# Reading a nanobody interface on Hsp15, side chain by side chain

The target was heat shock protein Hsp15 from Alphaproteobacteria: MAEERQRIDKWLWFARVVKTRPLAQALAESGKVRVNGRKIDAAAQPVRIGDVLTIGIAGRVRILEVAGFAERRGSHPEAIRLYVDRSPTPEPAPEDEES

The starting binder was this nanobody: EVQLVESGGGLVQAGGSLRLFCAASGFTVSNALMAWLRQAPGKRREWVAYIIDEDLINYADSVRDRFTISRDNAKNTVSLQMNSLKPEDTAIYFCAAAENYDFRIRSRIKLFEHWGQGTQVTVSS

Folding the sequences together gives this model.
């Protein structure tokens, strides 16, 4: 079975980590993203189900495990199904930072 | 042997500042997830700030904009600058480290492999 993967810039946009496609590309190229602990700098970098992304954005760090892919940027409920949020939080009811 | 040794705690009046230091030995701080956590009387230990590198720093909302975590790779230390201190910041502050961190681990204690013994910070009104 071929391993499914998606470009990280598309995934970030579809998962609503950022508000726009250019921001997704800029974030992926910024040096503020690690995949499984390894810093990346390419928007075309593929990600796979189970990869753990560490993302520095808006003065915060999001830690997202890839759980799925989409073919478009859907609604917020659809977007949150693309990941498991592994970010450490001080409170039990965390609010996601707007991407 | 890995050791983390905190220093810089003490008594300070509300509105004051303190700088905590964490000296690490037995591993390189630039290769690790470094964190400060705190435990107030009668409460669970909570994270305060962590640093993976200079672009990957996070703070608890209650201390954001007042506290600054930084590291000095040449001295193998991590520090926490605490400004505008409030009585609510009173706690034992712990330095913690994870060299092979796995964020799939949900436990804040099990995530970190190494812990200092803590330093007391007391903020009087």
């Amino acid at each position: 079975m071929a391993e499914e993967r998606q470009r990280i810039d598309k995934w970030l946009w579809f998962a609503r980590v950022v508000k726009t496609r250019p921001l997704a590309q800029a974030l992926a190229e910024s040096g503020k993203v690690r995949v499984n602990g390894r810093k990346i700098d390419a928007a075309a970098q593929p990600v796979r189900i189970g990869d753990v992304l560490t993302i520095g954005i808006a003065g915060r760090v999001r830690i997202l495990e890839v759980a799925g892919f989409a073919e478009r940027r859907g609604s917020h409920p659809e977007a949150i199904r693309l990941y498991v949020d592994r970010s450490p939080t001080p409170e039990p009811a965390p609010e996601d930072e707007e991407s | 042997e890995v050791q983390l040794v905190e220093s810089g705690g003490g008594l300070v009046q509300a509105g004051g500042s303190l700088r905590l230091f964490c000296a690490a030995s037995g591993f390189t701080v630039s290769n690790a997830l470094m964190a400060w956590l705190r435990q107030a009387p009668g409460k669970r230990r909570e994270w305060v700030a962590y640093i993976i590198d200079e672009d990957l720093i996070n703070y608890a909302d209650s201390v954001r904009d007042r506290f600054t975590i930084s590291r000095d790779n040449a001295k193998n230390t991590v520090s926490l600058q605490m400004n505008s201190l409030k009585p609510e910041d009173t706690a034992i502050y712990f330095c913690a480290a994870a060299e092979n961190y796995d964020f799939r681990i949900r436990s804040r204690i099990k995530l970190f492999e190494h812990w200092g013994q803590g330093t007391q910070v007391t903020v009087s009104s």

The site lay across the target's strands and neighboring loops. Target Val61 and Ile63 offered hydrophobic surface, as did the loop prolines Pro88 and Pro90, while Lys32, Arg34 and Arg60 supplied positive charge. The nanobody met them with its CDR2 and CDR3 loops and part of its framework. Residues are numbered sequentially along each chain, not by an antibody scheme.

All structures here were computed models, and all outcomes were predictions drawn from them, not measurements. Each candidate was made from the best design so far, the incumbent, and compared with it. Changes were always to the binder.

## CDR2 and CDR3 against the strands

The first candidate, Ile52→Gly in CDR2, was predicted to destabilize the complex greatly. Isoleucine had rested against target Arg34, whose long side chain offers a nonpolar stem as well as a charged tip. The candidate could not be placed reliably on the target, but glycine has no side chain, so it probably gave up that packing and may have loosened the loop.

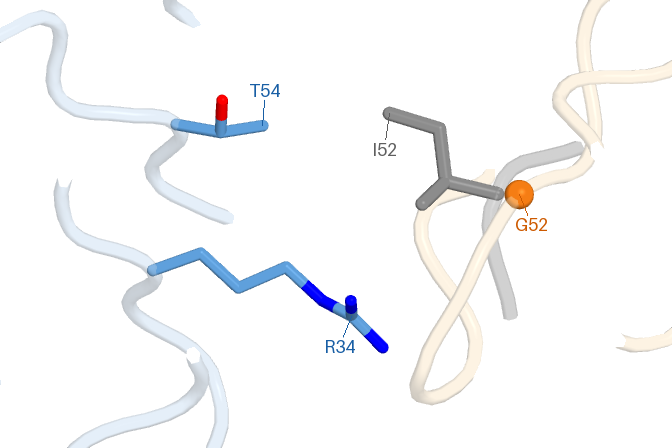
Ile52→Gly near target Arg34 and Thr54, overlaid on the earlier pose, with the old side chain gray, the new one orange and target residues blue. Here and below, any dashes link polar atoms that lie close in one sampled model; the text goes by what most predictions agree on, which may be fewer bonds.

Leu56→Met, further along CDR2, was expected to reduce affinity. Leucine had nestled among target Arg34, Thr54, Ile55 and Val61, all strand residues. Methionine's placement was uncertain. It is also hydrophobic, but longer and more flexible, which suggests that leucine's compact, branched shape mattered.

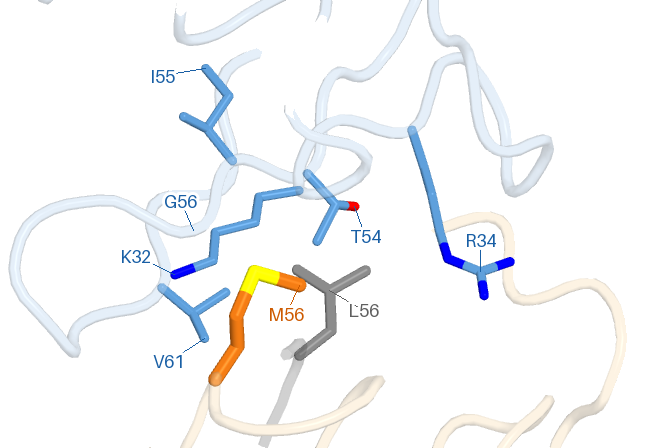
Leu56→Met among target Arg34, Thr54, Ile55 and Val61.

For the CDR2 pair Ile57→Lys + Asn58→Thr, the predicted effect was negative. Ile57 had only grazed target Gly59 and Val61, while Asn58 had leaned on that valine. No dependable pose emerged. A lysine may have been unwelcome near target Arg60, though either change could have been responsible.

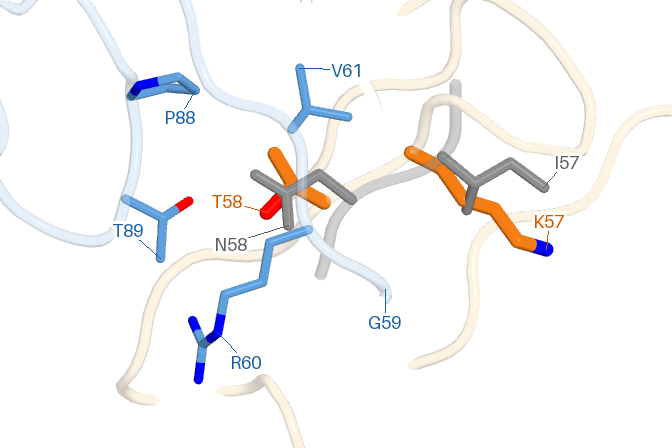
Ile57→Lys + Asn58→Thr beside target Gly59, Arg60 and Val61.

In CDR3, Tyr101→Met + Phe103→Asn was predicted to destabilize the complex. Tyr101 had made only glancing contact with target Arg34, whereas Phe103 had covered target Ile63. Trading that ring for a small polar amide seemed the likelier cause, but the changes were not separated and the new contacts were unresolved.

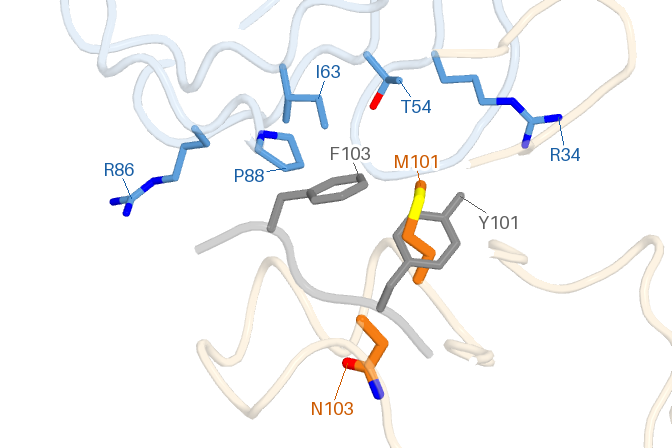
Tyr101→Met + Phe103→Asn, overlaid on the earlier pose, near target Arg34, Thr54 and Ile63.

Asn58→Asp, in CDR2, was expected to enhance affinity greatly. Asparagine had simply rested on target Val61. Aspartate kept that contact, hydrogen-bonded to the valine's backbone, and lay against target Arg60, forming a salt bridge. The two side chains are almost the same size, so the gain probably came from putting a negative charge beside the arginine without disturbing the fit. This candidate became the incumbent.

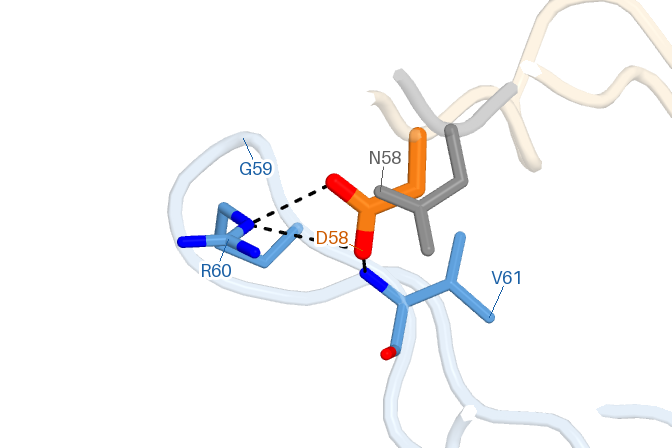
Asn58→Asp with target Gly59, Arg60 and Val61.

Leu56→Asp + Arg106→Trp had a strongly negative predicted effect. Arg106, in CDR3, had held no lasting contact in the incumbent, but Leu56 had been seated on the target's strands. With no trustworthy pose, the explanation was an inference: a carboxylate is costly to remove from water and makes a poor substitute for leucine, even near target Arg34.

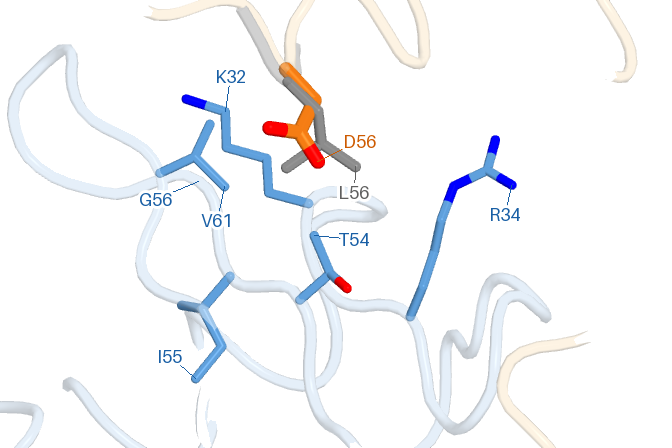
Leu56→Asp, overlaid on the earlier pose, among target Arg34, Thr54, Ile55 and Val61.

The candidate carrying Tyr50→Met + Arg106→Trp was expected to reduce affinity. Methionine retained the CDR2 tyrosine's contacts with target Val61 and Pro88, and tryptophan, like the arginine before it, found no steady partner. Elsewhere, the backbone of binder Tyr59 gained a hydrogen bond to target Arg60, but Ile52 came away from target Arg34 and Arg104 stopped packing against target Glu65. The cost may have lain in those indirect shifts.

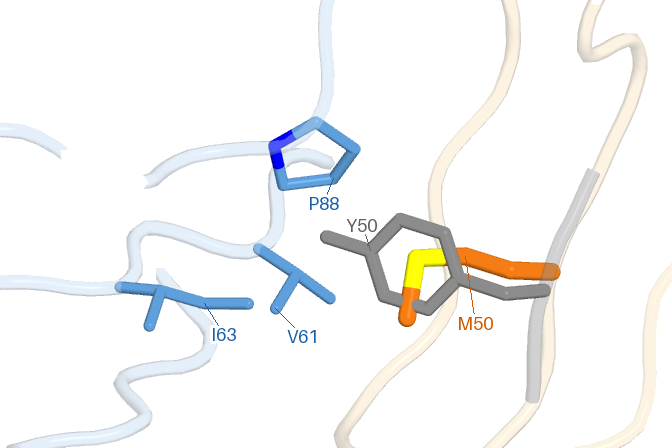
Tyr50→Met beside target Val61, Ile63 and Pro88.

Asp53→Glu + Asp55→Glu + Leu56→Trp, all in CDR2, was predicted to destabilize the complex severely. Asp53 had formed a salt bridge with target Arg34, Asp55 had lain against target Lys32, and Leu56 had fitted onto the strands. The charges stayed the same while every side chain grew, so crowding was a plausible cause, although no reliable pose was available to confirm it.

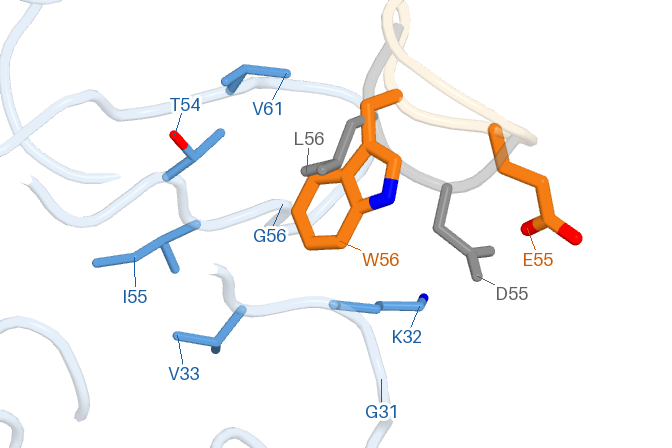
Asp55→Glu and Leu56→Trp near target Lys32, Thr54, Ile55 and Val61.

## Around target Val61 and the proline-rich loop

Asp58→Asn + Arg108→Phe was predicted to stabilize the complex. Position 58 lost its salt bridge to target Arg60 but kept its packing and its hydrogen bond to the target Val61 backbone. In CDR3, Arg108 had reached along the target's tail to Glu91, Pro92, Ala93 and Asp96, whereas phenylalanine settled on target Pro88. Framework Trp47 gained packing against target Thr89 and hydrogen bonds to the backbone there and at Pro90, although Tyr50 left target Pro88 and Arg104 left target Glu65.

Aromatic rings sit well against proline, and asparagine had been the poorer residue at 58 when compared alone, so Phe108 probably supplied the benefit. Both changes passed into the new incumbent.

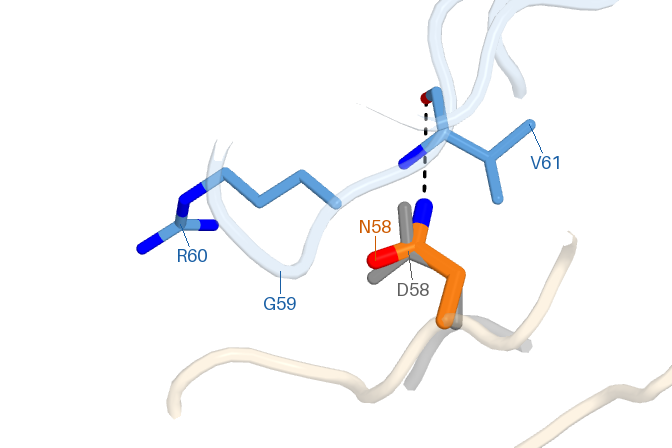
Asp58→Asn with target Gly59, Arg60 and Val61.

With Tyr50→Ile + Asn58→Ile, the predicted effect was strongly negative. Ile50 lost the tyrosine's hold on target Val61. Ile58 touched target Val61 and Pro88, but its side chain could not hydrogen-bond. Binder Trp47 and Ile52 also slipped off target Pro90 and Arg34, respectively. New contacts, including a salt bridge from Asp53 to target Lys39, apparently did not compensate.

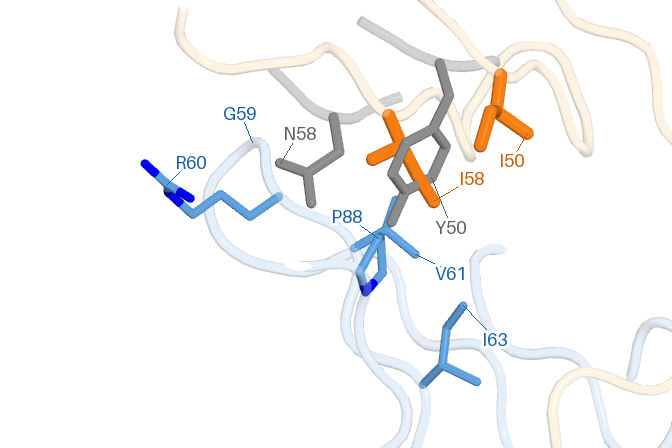
Tyr50→Ile + Asn58→Ile near target Arg60, Val61, Ile63 and Pro88.

Tyr50→Asn + Arg104→Tyr + Arg106→Tyr was expected to reduce affinity sharply. Tyr50 had rested on target Val61. In CDR3, Arg104 had lain against target Val52 and hydrogen-bonded to the target Gly50 backbone, while Arg106 had merely brushed target Asp96. The candidate had no convincing pose, and replacing two engaged side chains together may have removed too much support.

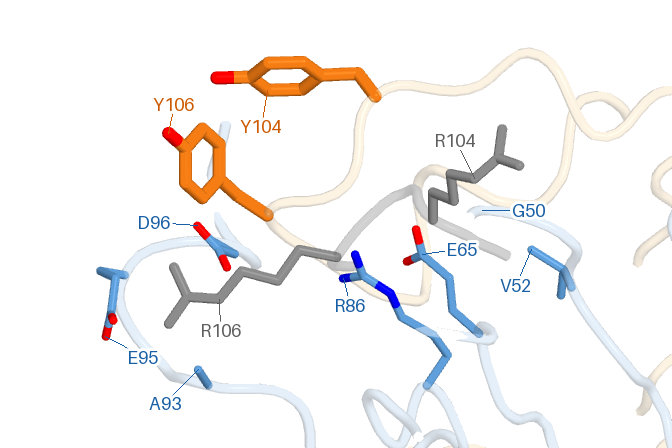
Arg104→Tyr and Arg106→Tyr, overlaid on the earlier pose, near target Gly50, Val52, Glu65 and Asp96.

Arg106→Leu on its own had a neutral predicted effect, and the incumbent stayed. A faint contact with target Asp96 gave way to equally faint ones with target Arg86 and Ser99. Binder Arg104 exchanged its hydrogen bond to target Gly50 for packing against target Glu65. Position 106 seemed too peripheral to reward a hydrophobic side chain.

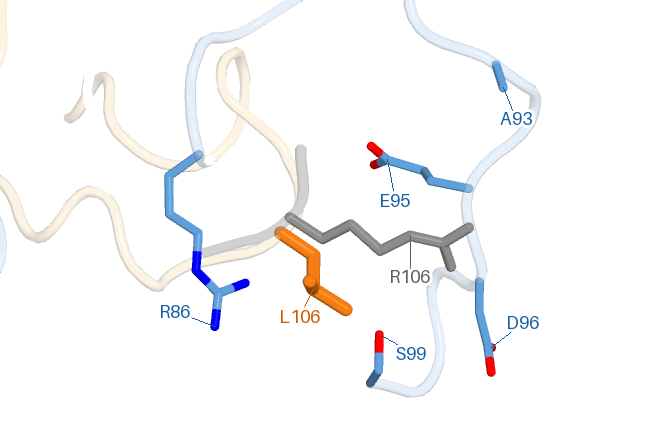
Arg106→Leu with target Arg86, Asp96 and Ser99.

Asp55→Asn + Asn58→Ile was expected to leave affinity about the same and was not kept. Asn55 still lay against target Lys32. Ile58 gave up target Arg60 and the backbone hydrogen bond, sitting on target Val61 and Pro88. The pose shifted, bringing binder Tyr50 onto that proline and taking Trp47 off target Pro90. Since Ile58 was tolerated here, losing Tyr50 looked like the larger problem in the earlier double-isoleucine candidate.

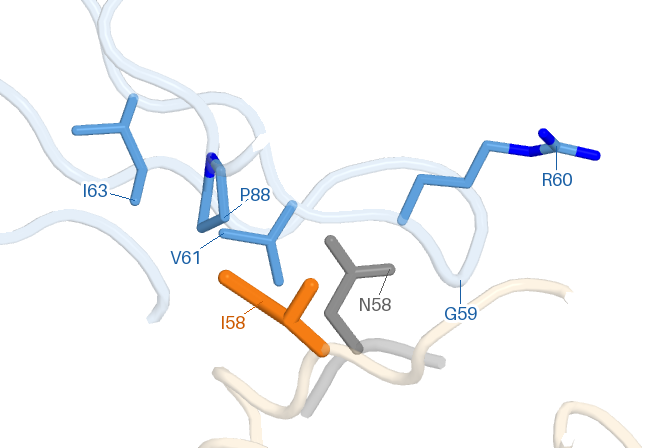
Asn58→Ile near target Arg60, Val61 and Pro88.

## The strand face and its charged borders

Leu56→Met, now made in the incumbent carrying Phe108, was predicted to destabilize the complex greatly. Leucine had still occupied its place among target Arg34, Thr54, Ile55 and Val61, and the methionine version again could not be positioned with confidence. Contacts gained at the proline-rich loop apparently did not relax the shape requirement here.

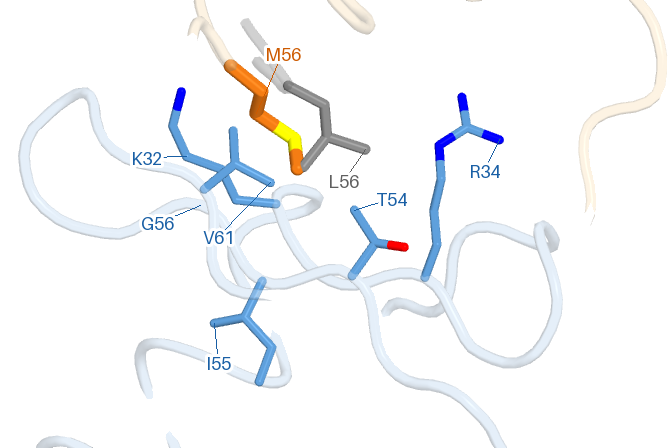
Leu56→Met against target Arg34, Thr54, Ile55 and Val61.

For Phe103→Gly + Arg104→Ala, the predicted effect was large and negative. These changes removed the ring that had covered target Ile63 and the long side chain that had reached target Val52 and Gly50. The resulting pose was uncertain, but CDR3 had probably lost much of its grip on the strands. The share owed to each residue was unknown.

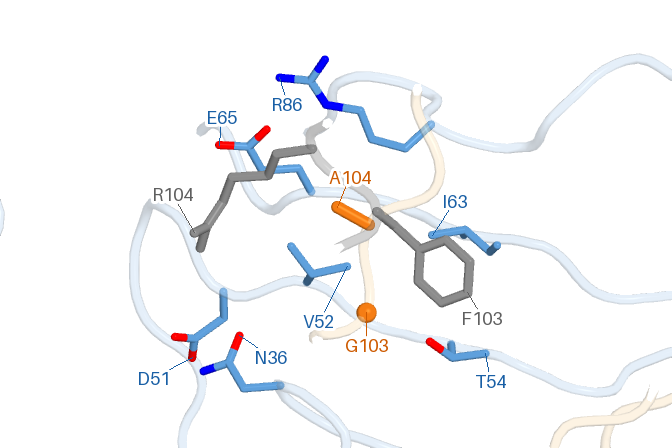
Phe103→Gly + Arg104→Ala, overlaid on the earlier pose, near target Val52, Ile63 and Glu65.

Asn31→Thr + Asn58→Asp + Arg106→Glu was expected to enhance affinity. Asp58 restored the salt bridge to target Arg60. Glu106 lightly touched target Arg86, a suitable neighbor for a negative charge, and position 31 in CDR1 had no steady contact before or after. Binder Tyr50 regained target Pro88 and Arg104 picked up target Glu65 and Arg86, while the framework lost some contacts with target Pro90 and Pro94.

The earlier single change made Asp58 the likeliest contributor, though this candidate did not isolate it. All three changes were carried forward.

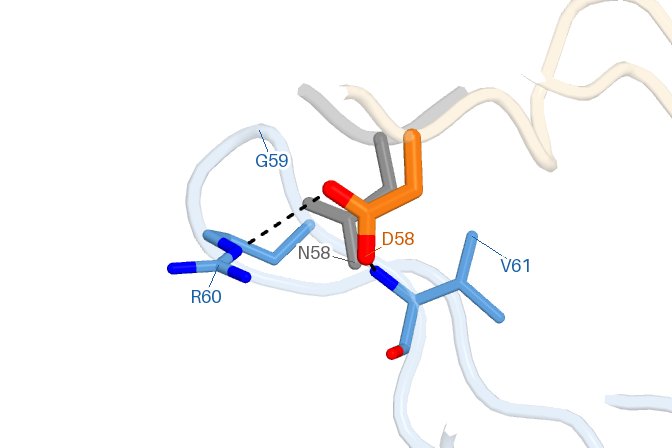
Asn58→Asp beside target Gly59, Arg60 and Val61.

## Target Pro88 and the tail

Phe108→Tyr was predicted to destabilize the complex. Tyrosine stayed on target Pro88 and also reached target Pro92, so the contacts did not explain the result. The added hydroxyl may have been awkward to accommodate against a nonpolar surface.

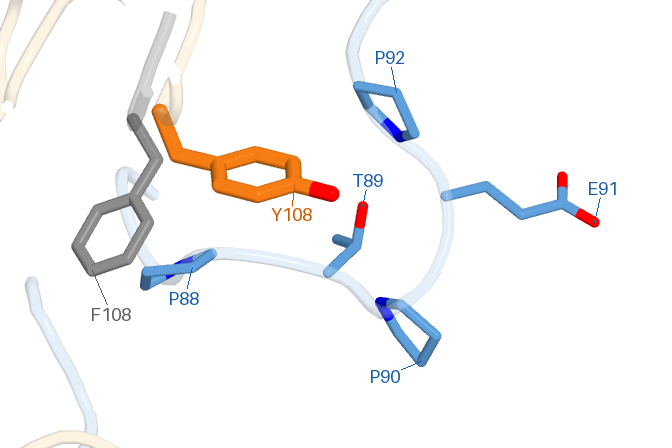
Phe108→Tyr along the target loop from Pro88 to Pro92.

Tyr50→Arg was expected to reduce affinity steeply. Arginine kept the contact with target Pro88 but lost target Val61, and the salt bridge between binder Asp58 and target Arg60 disappeared. A flexible, positive side chain probably covered the valine poorly and may have competed for the aspartate.

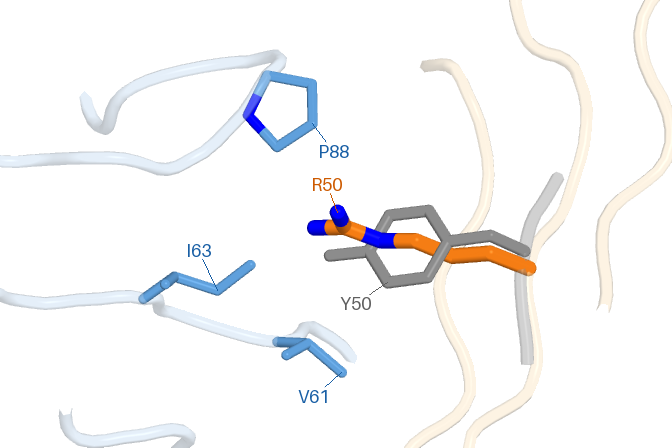
Tyr50→Arg beside target Val61, Ile63 and Pro88.

Lys110→Leu, in CDR3, was predicted to leave the stability of the complex essentially unchanged. Neither side chain made lasting contact with the target, which probably explained the indifference. The incumbent kept its lysine.

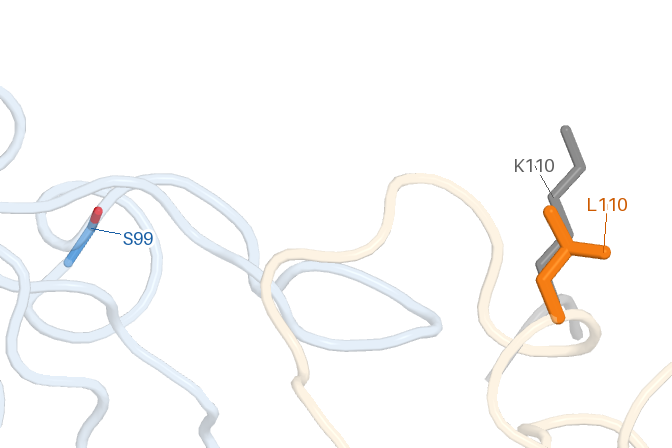
Lys110→Leu with target Ser99.

## The interface as a whole

The best design overall carried Asn31→Thr + Asn58→Asp + Arg106→Glu + Arg108→Phe. Its interface was modeled with confidence, and together the changes were expected to enhance affinity greatly over the start.

Its sequence was: EVQLVESGGGLVQAGGSLRLFCAASGFTVSTALMAWLRQAPGKRREWVAYIIDEDLIDYADSVRDRFTISRDNAKNTVSLQMNSLKPEDTAIYFCAAAENYDFRIESFIKLFEHWGQGTQVTVSS

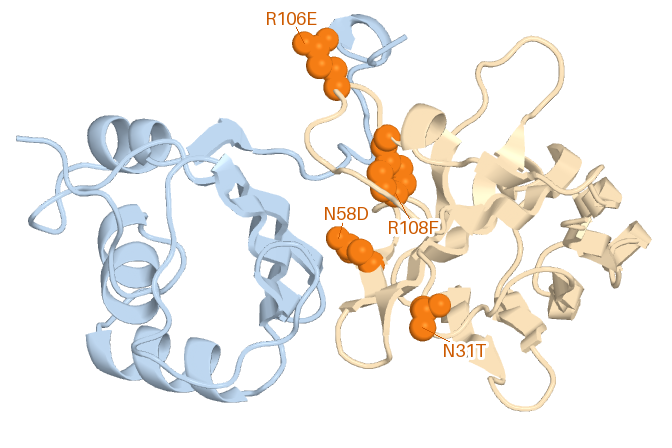
The final complex, with the target pale blue, the binder pale orange and the side chains that differ from the start as orange spheres.

The predictions favored a binder with closely fitted hydrophobic groups on the strands and acidic groups facing target Arg34 and Arg60. In CDR2, that meant branched Leu56 on the strand face, Ile52 against target Arg34, and aromatic Tyr50 across target Val61 and Pro88. Asp58 was the best-supported improvement, pairing with target Arg60 while hydrogen-bonding to the Val61 backbone. Binder Asp53 and framework Asp61 made further salt bridges to target Arg34 and Arg60, respectively, though neither was tested alone.

In CDR3, the models favored keeping Phe103 over target Val52 and Ile63 and the long Arg104 beside target Val52 and Glu65, on evidence from combined changes. The proline-rich loop was best served by aromatic rings, from framework Trp47 and from position 108, where phenylalanine was preferred to tyrosine. Leucine at the peripheral positions 106 and 110 brought no predicted benefit.

The changes to avoid, by these predictions, were stripping away the side chain at 52, making 56 longer, bulkier or charged, giving up the rings at 50 and 103, and adding positive charge to the part of CDR2 near target Arg60.